# Design review: an antibody Fv against a RelE/ParE family toxin

The site on this bacterial type II toxin-antitoxin RelE/ParE family toxin posed a problem of mixed chemistry. Aromatic side chains on its helices and aliphatic ones on its strands lay beside loops bearing lysine, arginine and glutamine. An antibody had to cover the greasy surfaces while compensating any polar groups it removed from water.

Target sequence: MTYKIEILPSAWEDLKKIQDYYMIQFDLQTAKKVSNGIMNTIERLEDFPDSGSMTPDDWLNEQGYRMVISKKHVAIYRKIEDAIYIYHIADTQREYTKLFY

Starting Fv: VH: QVQLVQSGAEVKKPGASVKVSCKASGYIFILYGINWVRQAPGQGLEWMGEILLLDGETYYDEKFQGRVTMTRDTSISTAYMELSRLRSDDTAVYYCARSADPEDPAFAYWGQGTTVTVSS VL: DIQMTQSPSFLSASVGDRVTITCRASQSVGLQLAWYQQKPEKAPKRLIYKISNLDSGVPSRFSGSGSGTEFTLTISSLQPEDFATYYCQQRGLDDSTFGQGTKLEIK

The two are predicted to dock like this:
Amino acid sequence: MTYKIEILPSAWEDLKKIQDYYMIQFDLQTAKKVSNGIMNTIERLEDFPDSGSMTPDDWLNEQGYRMVISKKHVAIYRKIEDAIYIYHIADTQREYTKLFY
Amino acid sequence: QVQLVQSGAEVKKPGASVKVSCKASGYIFILYGINWVRQAPGQGLEWMGEILLLDGETYYDEKFQGRVTMTRDTSISTAYMELSRLRSDDTAVYYCARSADPEDPAFAYWGQGTTVTVSS
Amino acid sequence: DIQMTQSPSFLSASVGDRVTITCRASQSVGLQLAWYQQKPEKAPKRLIYKISNLDSGVPSRFSGSGSGTEFTLTISSLQPEDFATYYCQQRGLDDSTFGQGTKLEIK
Repeated sequence: MTYKIEILPSAWEDLKKIQDYYMIQFDLQTAKKVSNGIMNTIERLEDFPDSGSMTPDDWLNEQGYRMVISKKHVAIYRKIEDAIYIYHIADTQREYTKLFY
Repeated sequence: QVQLVQSGAEVKKPGASVKVSCKASGYIFILYGINWVRQAPGQGLEWMGEILLLDGETYYDEKFQGRVTMTRDTSISTAYMELSRLRSDDTAVYYCARSADPEDPAFAYWGQGTTVTVSS
Repeated sequence: DIQMTQSPSFLSASVGDRVTITCRASQSVGLQLAWYQQKPEKAPKRLIYKISNLDSGVPSRFSGSGSGTEFTLTISSLQPEDFATYYCQQRGLDDSTFGQGTKLEIK
């Protein structure tokens, strides 16, 4: 069974900020490498929707949020019916669960 | 208030292994990676690798690939660096270090260092 | 694999002198370039991050500049507490490289 990936506006905005950071701090090629890695990790959820880990926040876990990791970034998602909704993409070295409050 | 406190000095024989610990306090441990840097007597700083503490993913400098293992125990906020098949030129001070924040990945916080002496 | 080469390796100067230390990369690096000070038997202390930003508590006589492959650390008026070894560092996506160091001695 293949799930539909829905990247929410908030997650698109997060990804754009990440791309801009790496473009400025490194170069365009590095920014593309990072963003492609994140997108590839998200796209695996089409076939492996339950492969995500628990978040460090118990309430988010109870609401069905899970996360997948691409090196130094996490994508936080929920599976609702036949779709996967990507809510946020953040650096693992931030308090990323605070984005939901 | 961020503190990185390392284990004490070690004396080892060639061929042995050493495992240095780095206990973190004053912040949320899993949010930051721990980097390991060594410095041989009279020599410069040498980056060894990084462990990302959320999932344990590691990045090693090619020089140490195959001999270094970096791990962590999140229950006690402690990172570890193990170097195997020790040689006399592995005699050095070993530091753990952490970035200031995600957008400033250079090393703002350092442990006090652990002296490892490898001699026959 | 990026090599970072500092010059000079040793520098002797007097209190009040203007001192410049150069760090050269084997290929272009981005903006993640830092400078560290290390005194004997102490851990390194970061002075400058992202080429030119002073860390908290670092005296304003320290400054950093450069781009691409060439970077400098400048001490505008050397003080007795400034004799130490100085290191540049580039920070990549998956790695990092330090320069070999510049030992600054007071005459």

All structures and binding outcomes here were predicted, and none was measured. Residues are numbered sequentially along each chain, without an antibody numbering scheme. Each mutant was compared with the reference, meaning the best design up to that point.

## 1. Heavy-chain E103V

Heavy-chain E103V behaved as a compromised binder in the prediction. The CDR-H3 glutamate had rested against target Y21 and formed a salt bridge with target R94. Valine lacks both its charge and its reach, a plausible cost, although the mutant gave no reliable structure to confirm this.

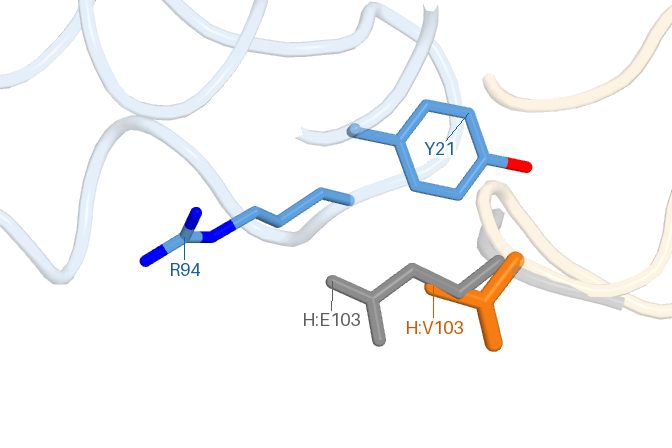
Heavy-chain E103V, with the old side chain in gray, the new one in orange, and target Y21 and R94 in blue. The close-ups each come from a single predicted structure, whose polar contacts are dashed; the description keeps to bonds found in a majority of the models.

## 2. Heavy-chain S99G and light-chain L31Y

With heavy-chain S99G and light-chain L31Y, predicted recognition was poorer than in the reference. The serine had hydrogen-bonded to target Q93, while the leucine had lain against target I24 and Q25, its backbone bonded to that of Q25. The mutant could not be placed confidently. The lost hydroxyl, the added bulk or both may have been responsible.

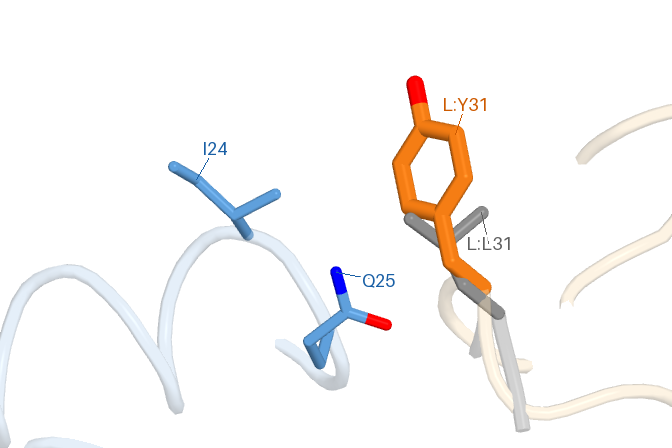
Light-chain L31Y beside target I24 and Q25.

## 3. Light-chain R91Y

With light-chain R91Y, the Fv was predicted to bind more loosely. The CDR-L3 arginine had sat near target K72, so tyrosine removed an apparent repulsion between positive charges. That contact did not explain the loss, and the tyrosine's position remained uncertain.

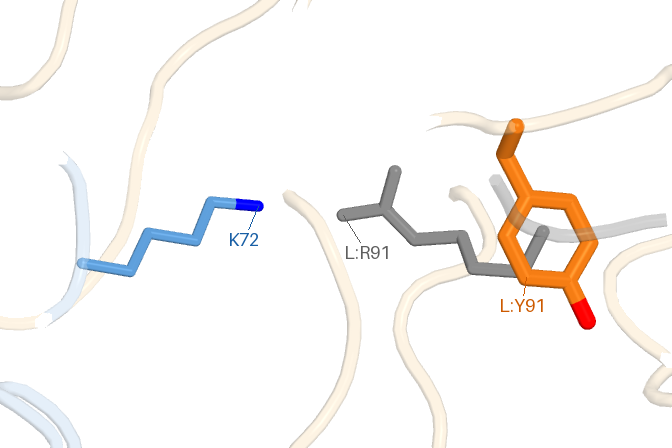
Light-chain R91Y beside target K72.

## 4. Heavy-chain E103F

The outcome of heavy-chain E103F was a computed loss of binding. Phenylalanine could in principle stack on target Y21, where the glutamate had rested, but could not keep the salt bridge to target R94. No dependable geometry emerged. As with valine, hydrophobic surface seemed a poor substitute for glutamate.

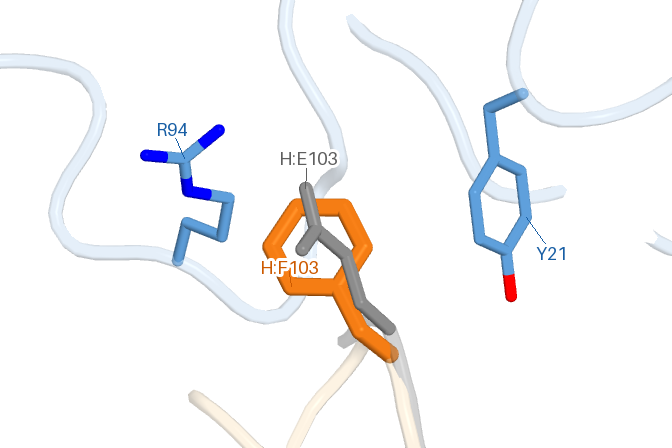
Heavy-chain E103F with target Y21 and R94.

## 5. Heavy-chain L31N

Heavy-chain L31N behaved as an improved binder in the model and became the reference. The CDR-H1 leucine had leaned on target R94 and E95, with a backbone hydrogen bond to target Q93. Asparagine only grazed target T92, Q93 and R94. A small amide may have suited this polar loop better, but the sparser contacts did not themselves account for the gain.

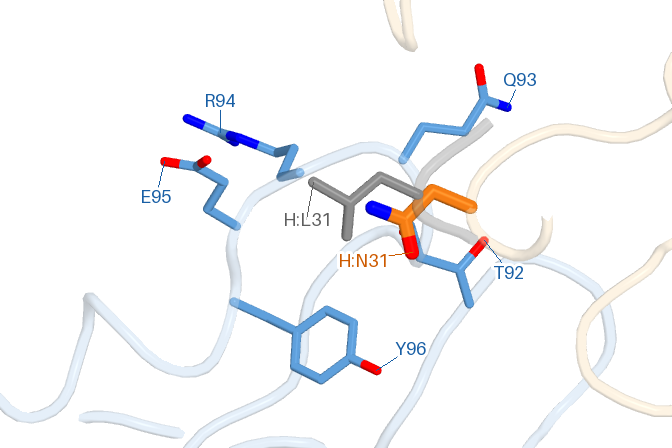
Heavy-chain L31N along target T92, Q93, R94, E95 and Y96.

## 6. Heavy-chain L54I and light-chain Q32I

In the mutant combining heavy-chain L54I and light-chain Q32I, predicted recognition was about equal to that of the reference. The heavy-chain isoleucine covered target M67, I69 and T92 as leucine had. The light-chain isoleucine stayed against target F26 but gave up the hydrogen bond to target Q25. Preserved packing may explain why the pair was tolerated. Neither change was kept.

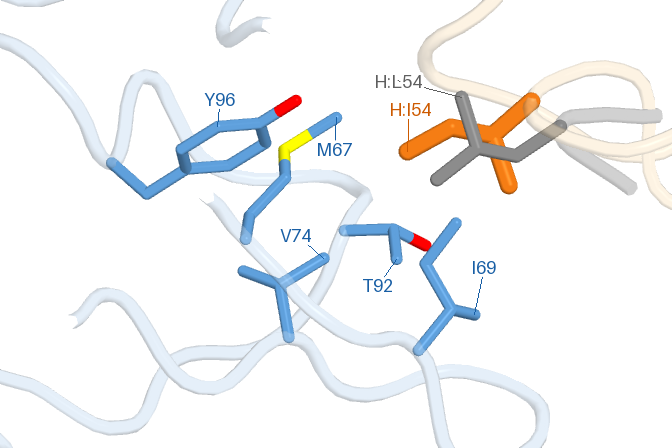
Heavy-chain L54I among target M67, I69, V74, T92 and Y96.

## 7. Heavy-chain D55F and S99Y

Carrying heavy-chain D55F and S99Y, the Fv was predicted to bind far more loosely. The aspartate had touched target I69, and the serine had hydrogen-bonded to target Q93. Large rings in place of these small polar groups may have crowded the interface, but neither ring was placed reliably, and their effects could not be separated.

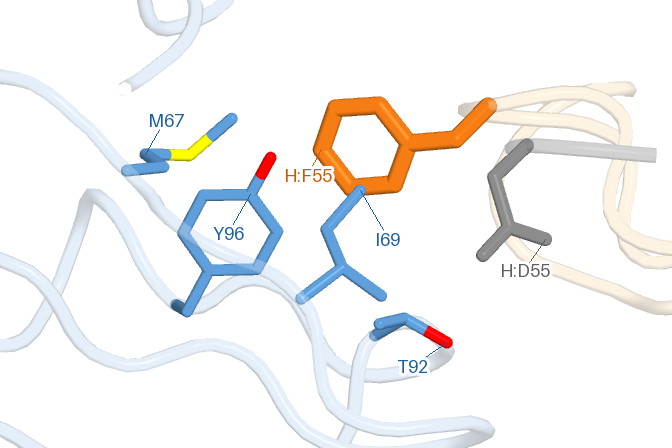
Heavy-chain D55F near target M67, I69, T92 and Y96.

## 8. Heavy-chain E103G

Heavy-chain E103G resulted in a predicted loss of binding. In this reference the glutamate lay against target Y21 without the earlier salt bridge. Glycine removed the side chain, and the bound arrangement became uncertain. Since valine and phenylalanine had also lost ground, glutamate probably offered a useful combination of shape and charge.

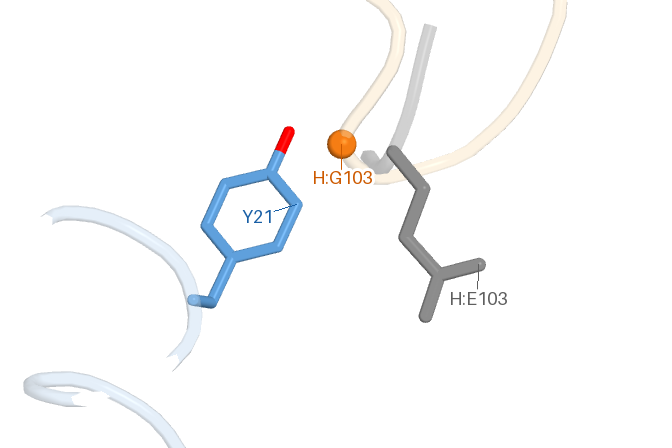
Heavy-chain E103G beside target Y21.

## 9. Heavy-chain P102Y

Heavy-chain P102Y was modelled as a binder roughly equivalent to the reference. Proline had contacted target D91, Q93 and R94, with a backbone hydrogen bond to target Y21. Tyrosine traded the R94 contact for packing against Y21 and added a backbone bond to Q93. Further contacts appeared, including a backbone bond from heavy-chain N31 to target T92, but they brought no net benefit and proline stayed.

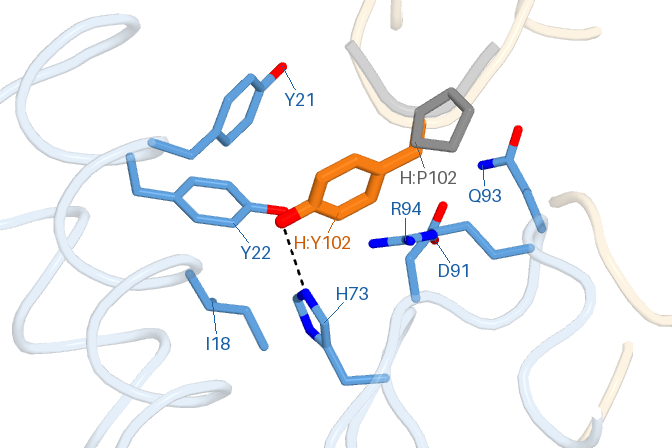
Heavy-chain P102Y among target residues including Y21, D91, Q93 and R94.

## 10. Light-chain D94E

In the light-chain D94E mutant, computed recognition was about level with the reference. Both acids formed salt bridges with target K33 and K71, and the longer glutamate also lay along K71. New contacts elsewhere included a bridge from heavy-chain E57 to target K71. Reach seemed to matter little while the charge was conserved, and aspartate was retained.

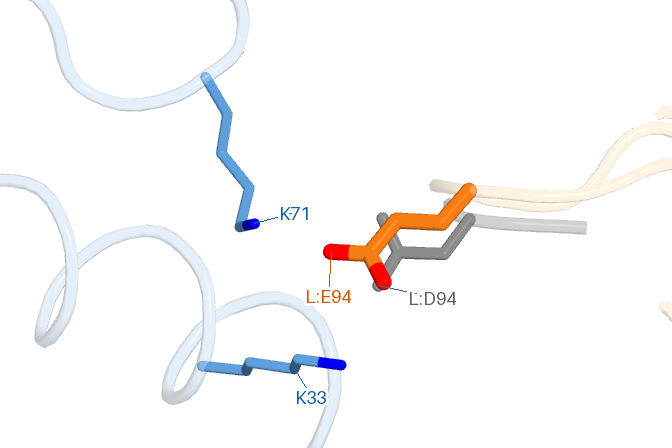
Light-chain D94E with target K33 and K71.

## 11. Heavy-chain Y32D

With heavy-chain Y32D, the Fv was expected to bind more tightly, and the change was carried forward. Tyrosine had simply rested against target Q93, whereas aspartate hydrogen-bonded to it. A carboxylate is a good acceptor for a glutamine amide, which may explain the gain. Heavy-chain E103 also acquired a backbone bond to target Y21, and light-chain L93 reached target K33.

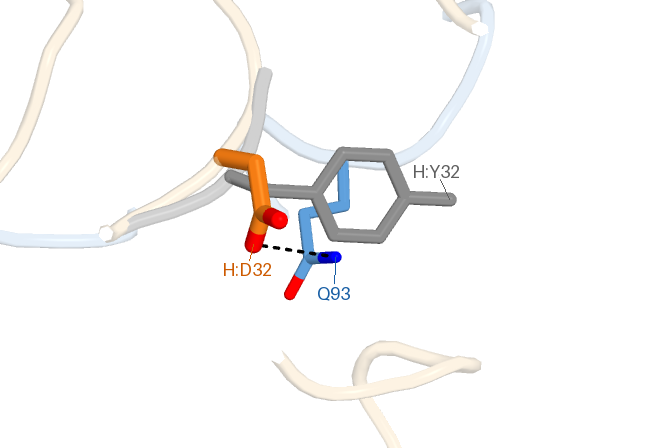
Heavy-chain Y32D beside target Q93.

## 12. Light-chain D94E

The outcome of light-chain D94E on the updated reference was no real change in predicted binding. Glutamate kept the salt bridge to target K71 but lost the one to target K33, while heavy-chain E57 again paired with K71. The exchange of ion pairs appeared roughly even, and the mutant was set aside.

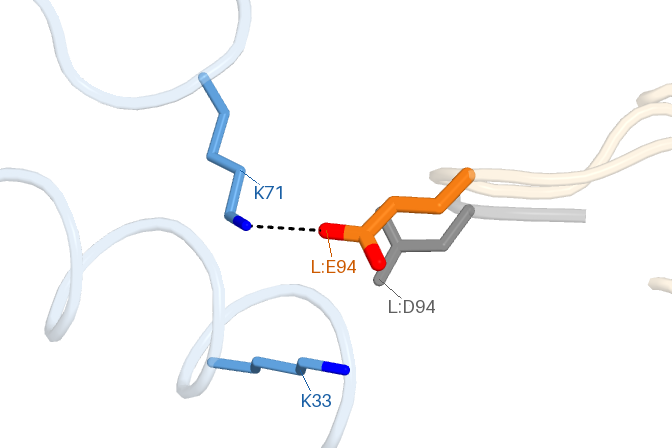
Light-chain D94E near target K33 and K71.

## 13. Heavy-chain P105F

Heavy-chain P105F behaved as an improved binder in the prediction and became the reference. Proline had made only glancing contact with target Y21, while phenylalanine settled against target Y22 and F26. The larger ring probably helped by burying aromatic helix surface that proline could not reach.

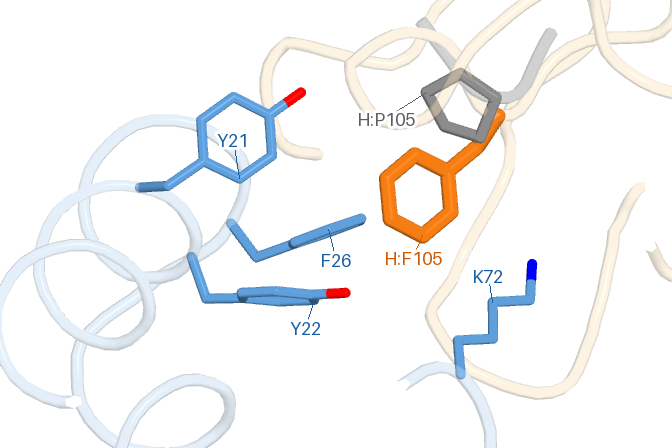
Heavy-chain P105F with target Y21, Y22, F26 and K72.

## 14. Heavy-chain P102Y

In this heavy-chain P102Y mutant, modelled recognition was improved over the reference, and the change was kept. Proline had touched target D91, Q93 and R94, and tyrosine retained only D91 and R94, so the contacts offered no clear reason. The same change had been neutral before heavy-chain Y32D and P105F were present, suggesting that its value depended on its surroundings.

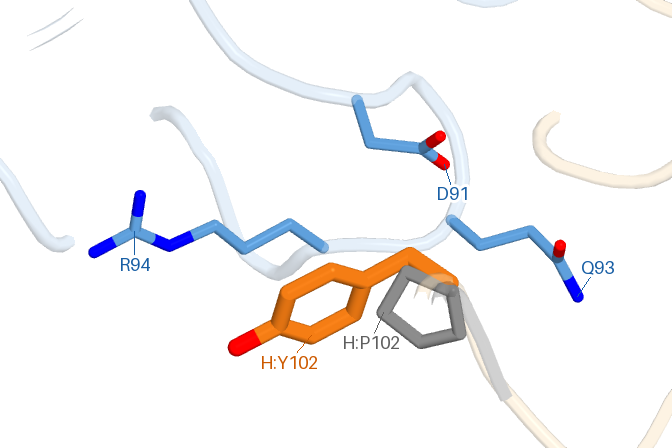
Heavy-chain P102Y beside target D91, Q93 and R94.

## 15. Light-chain K50Y

Light-chain K50Y was predicted to make the Fv bind far more loosely. The CDR-L2 lysine had hydrogen-bonded to target Y21, whereas tyrosine merely brushed target Y21 and Q25. Heavy-chain F105 shifted from target F26 toward Y21, and light-chain L93 lost target K33, although heavy-chain Y102 gained contact with target Q93. The rigid ring apparently could not replace the flexible amine and disturbed the packing along the helix.

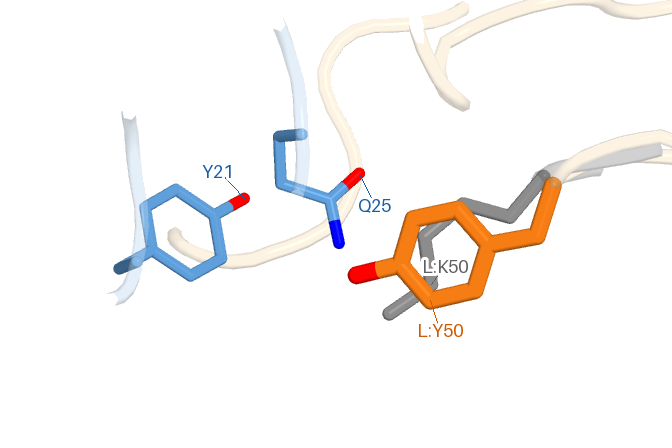
Light-chain K50Y with target Y21 and Q25.

## 16. Heavy-chain D55E

Heavy-chain D55E produced no real change in computed binding. Either acid lay against target I69, and heavy-chain E57 picked up a contact with target K71. The extra methylene seemed to be accommodated without adding much, so aspartate remained.

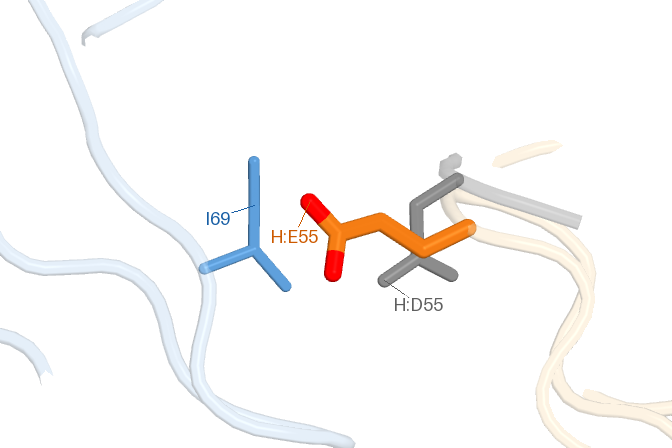
Heavy-chain D55E beside target I69.

## 17. Heavy-chain I30T and D32Y

The mutant with heavy-chain I30T and D32Y was modelled as an improved binder, and both changes were kept. Neither isoleucine nor threonine made steady contact with the target. The restored tyrosine lay against target Q93 without aspartate's hydrogen bond, while heavy-chain Y102 gained a backbone bond to that glutamine. CDR-H3 may thus have taken over a polar role from CDR-H1, or threonine may have acted indirectly. Neither change could be credited alone.

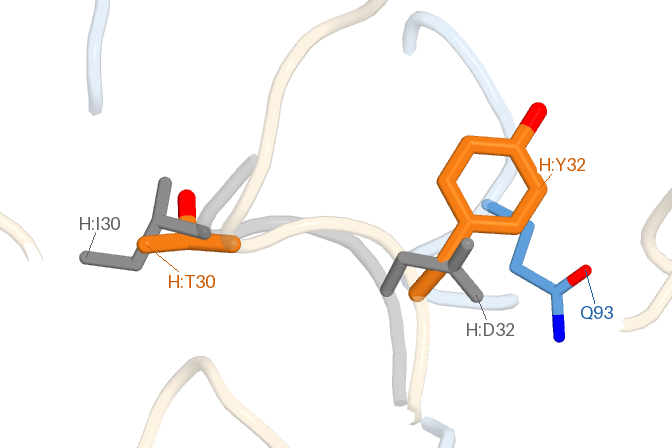
Heavy-chain D32Y and I30T with target Q93.

## The resulting design

The best design was mutant 17, with predicted binding far better than that of the starting Fv and a confidently modelled interface. It carried heavy-chain I30T, L31N, P102Y and P105F. Heavy-chain position 32 had returned to tyrosine, and the light chain was unchanged.

Final Fv: VH: QVQLVQSGAEVKKPGASVKVSCKASGYIFTNYGINWVRQAPGQGLEWMGEILLLDGETYYDEKFQGRVTMTRDTSISTAYMELSRLRSDDTAVYYCARSADYEDFAFAYWGQGTTVTVSS VL: DIQMTQSPSFLSASVGDRVTITCRASQSVGLQLAWYQQKPEKAPKRLIYKISNLDSGVPSRFSGSGSGTEFTLTISSLQPEDFATYYCQQRGLDDSTFGQGTKLEIK

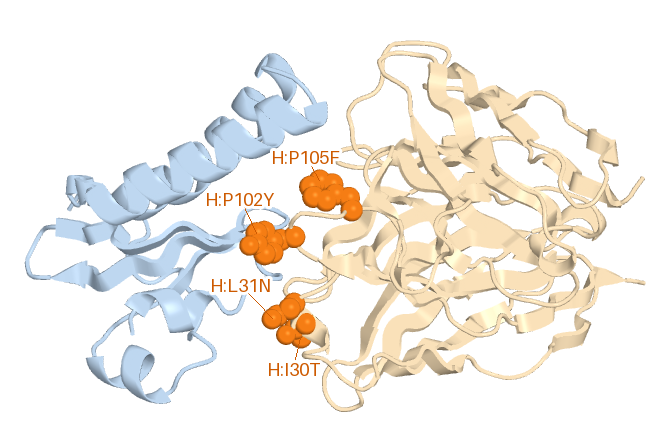
The final complex, with the target in pale blue, the binder in pale orange, and side chains that differ from the start as orange spheres.

## What this target wants

On the helical face, the predictions favored hydrophobic cover with polar anchors. Heavy-chain F105 supplied a ring against target Y22 and F26, light-chain L31 covered target I24 and Q25, and light-chain L93 met target Y22, T30 and V34. Target Y21 was best served by heavy-chain E103 and the amine of light-chain K50.

The favored designs paired target lysines with acids: heavy-chain E50 for K72, and aspartate or glutamate at light-chain 94 for K71. An aliphatic residue at heavy-chain 54 covered target M67 and I69, with either acid tolerated at heavy-chain 55. Along target D91 to R94, the predictions preferred polar heavy-chain N31, which ended up hydrogen-bonded to target T92, and heavy-chain Y102 in the later background. Small heavy-chain S99 bonded to target Q93, while the choice at heavy-chain 32 appeared to depend on context.

The predictions argued against valine, phenylalanine or glycine at heavy-chain 103, and against tyrosine at light-chain 91 or, especially, light-chain 50. They also disfavored heavy-chain S99G with light-chain L31Y, and heavy-chain D55F with S99Y, though these were tested only as pairs. Added rings were best received in place of the CDR-H3 prolines, with the polar partners of target Y21 left intact.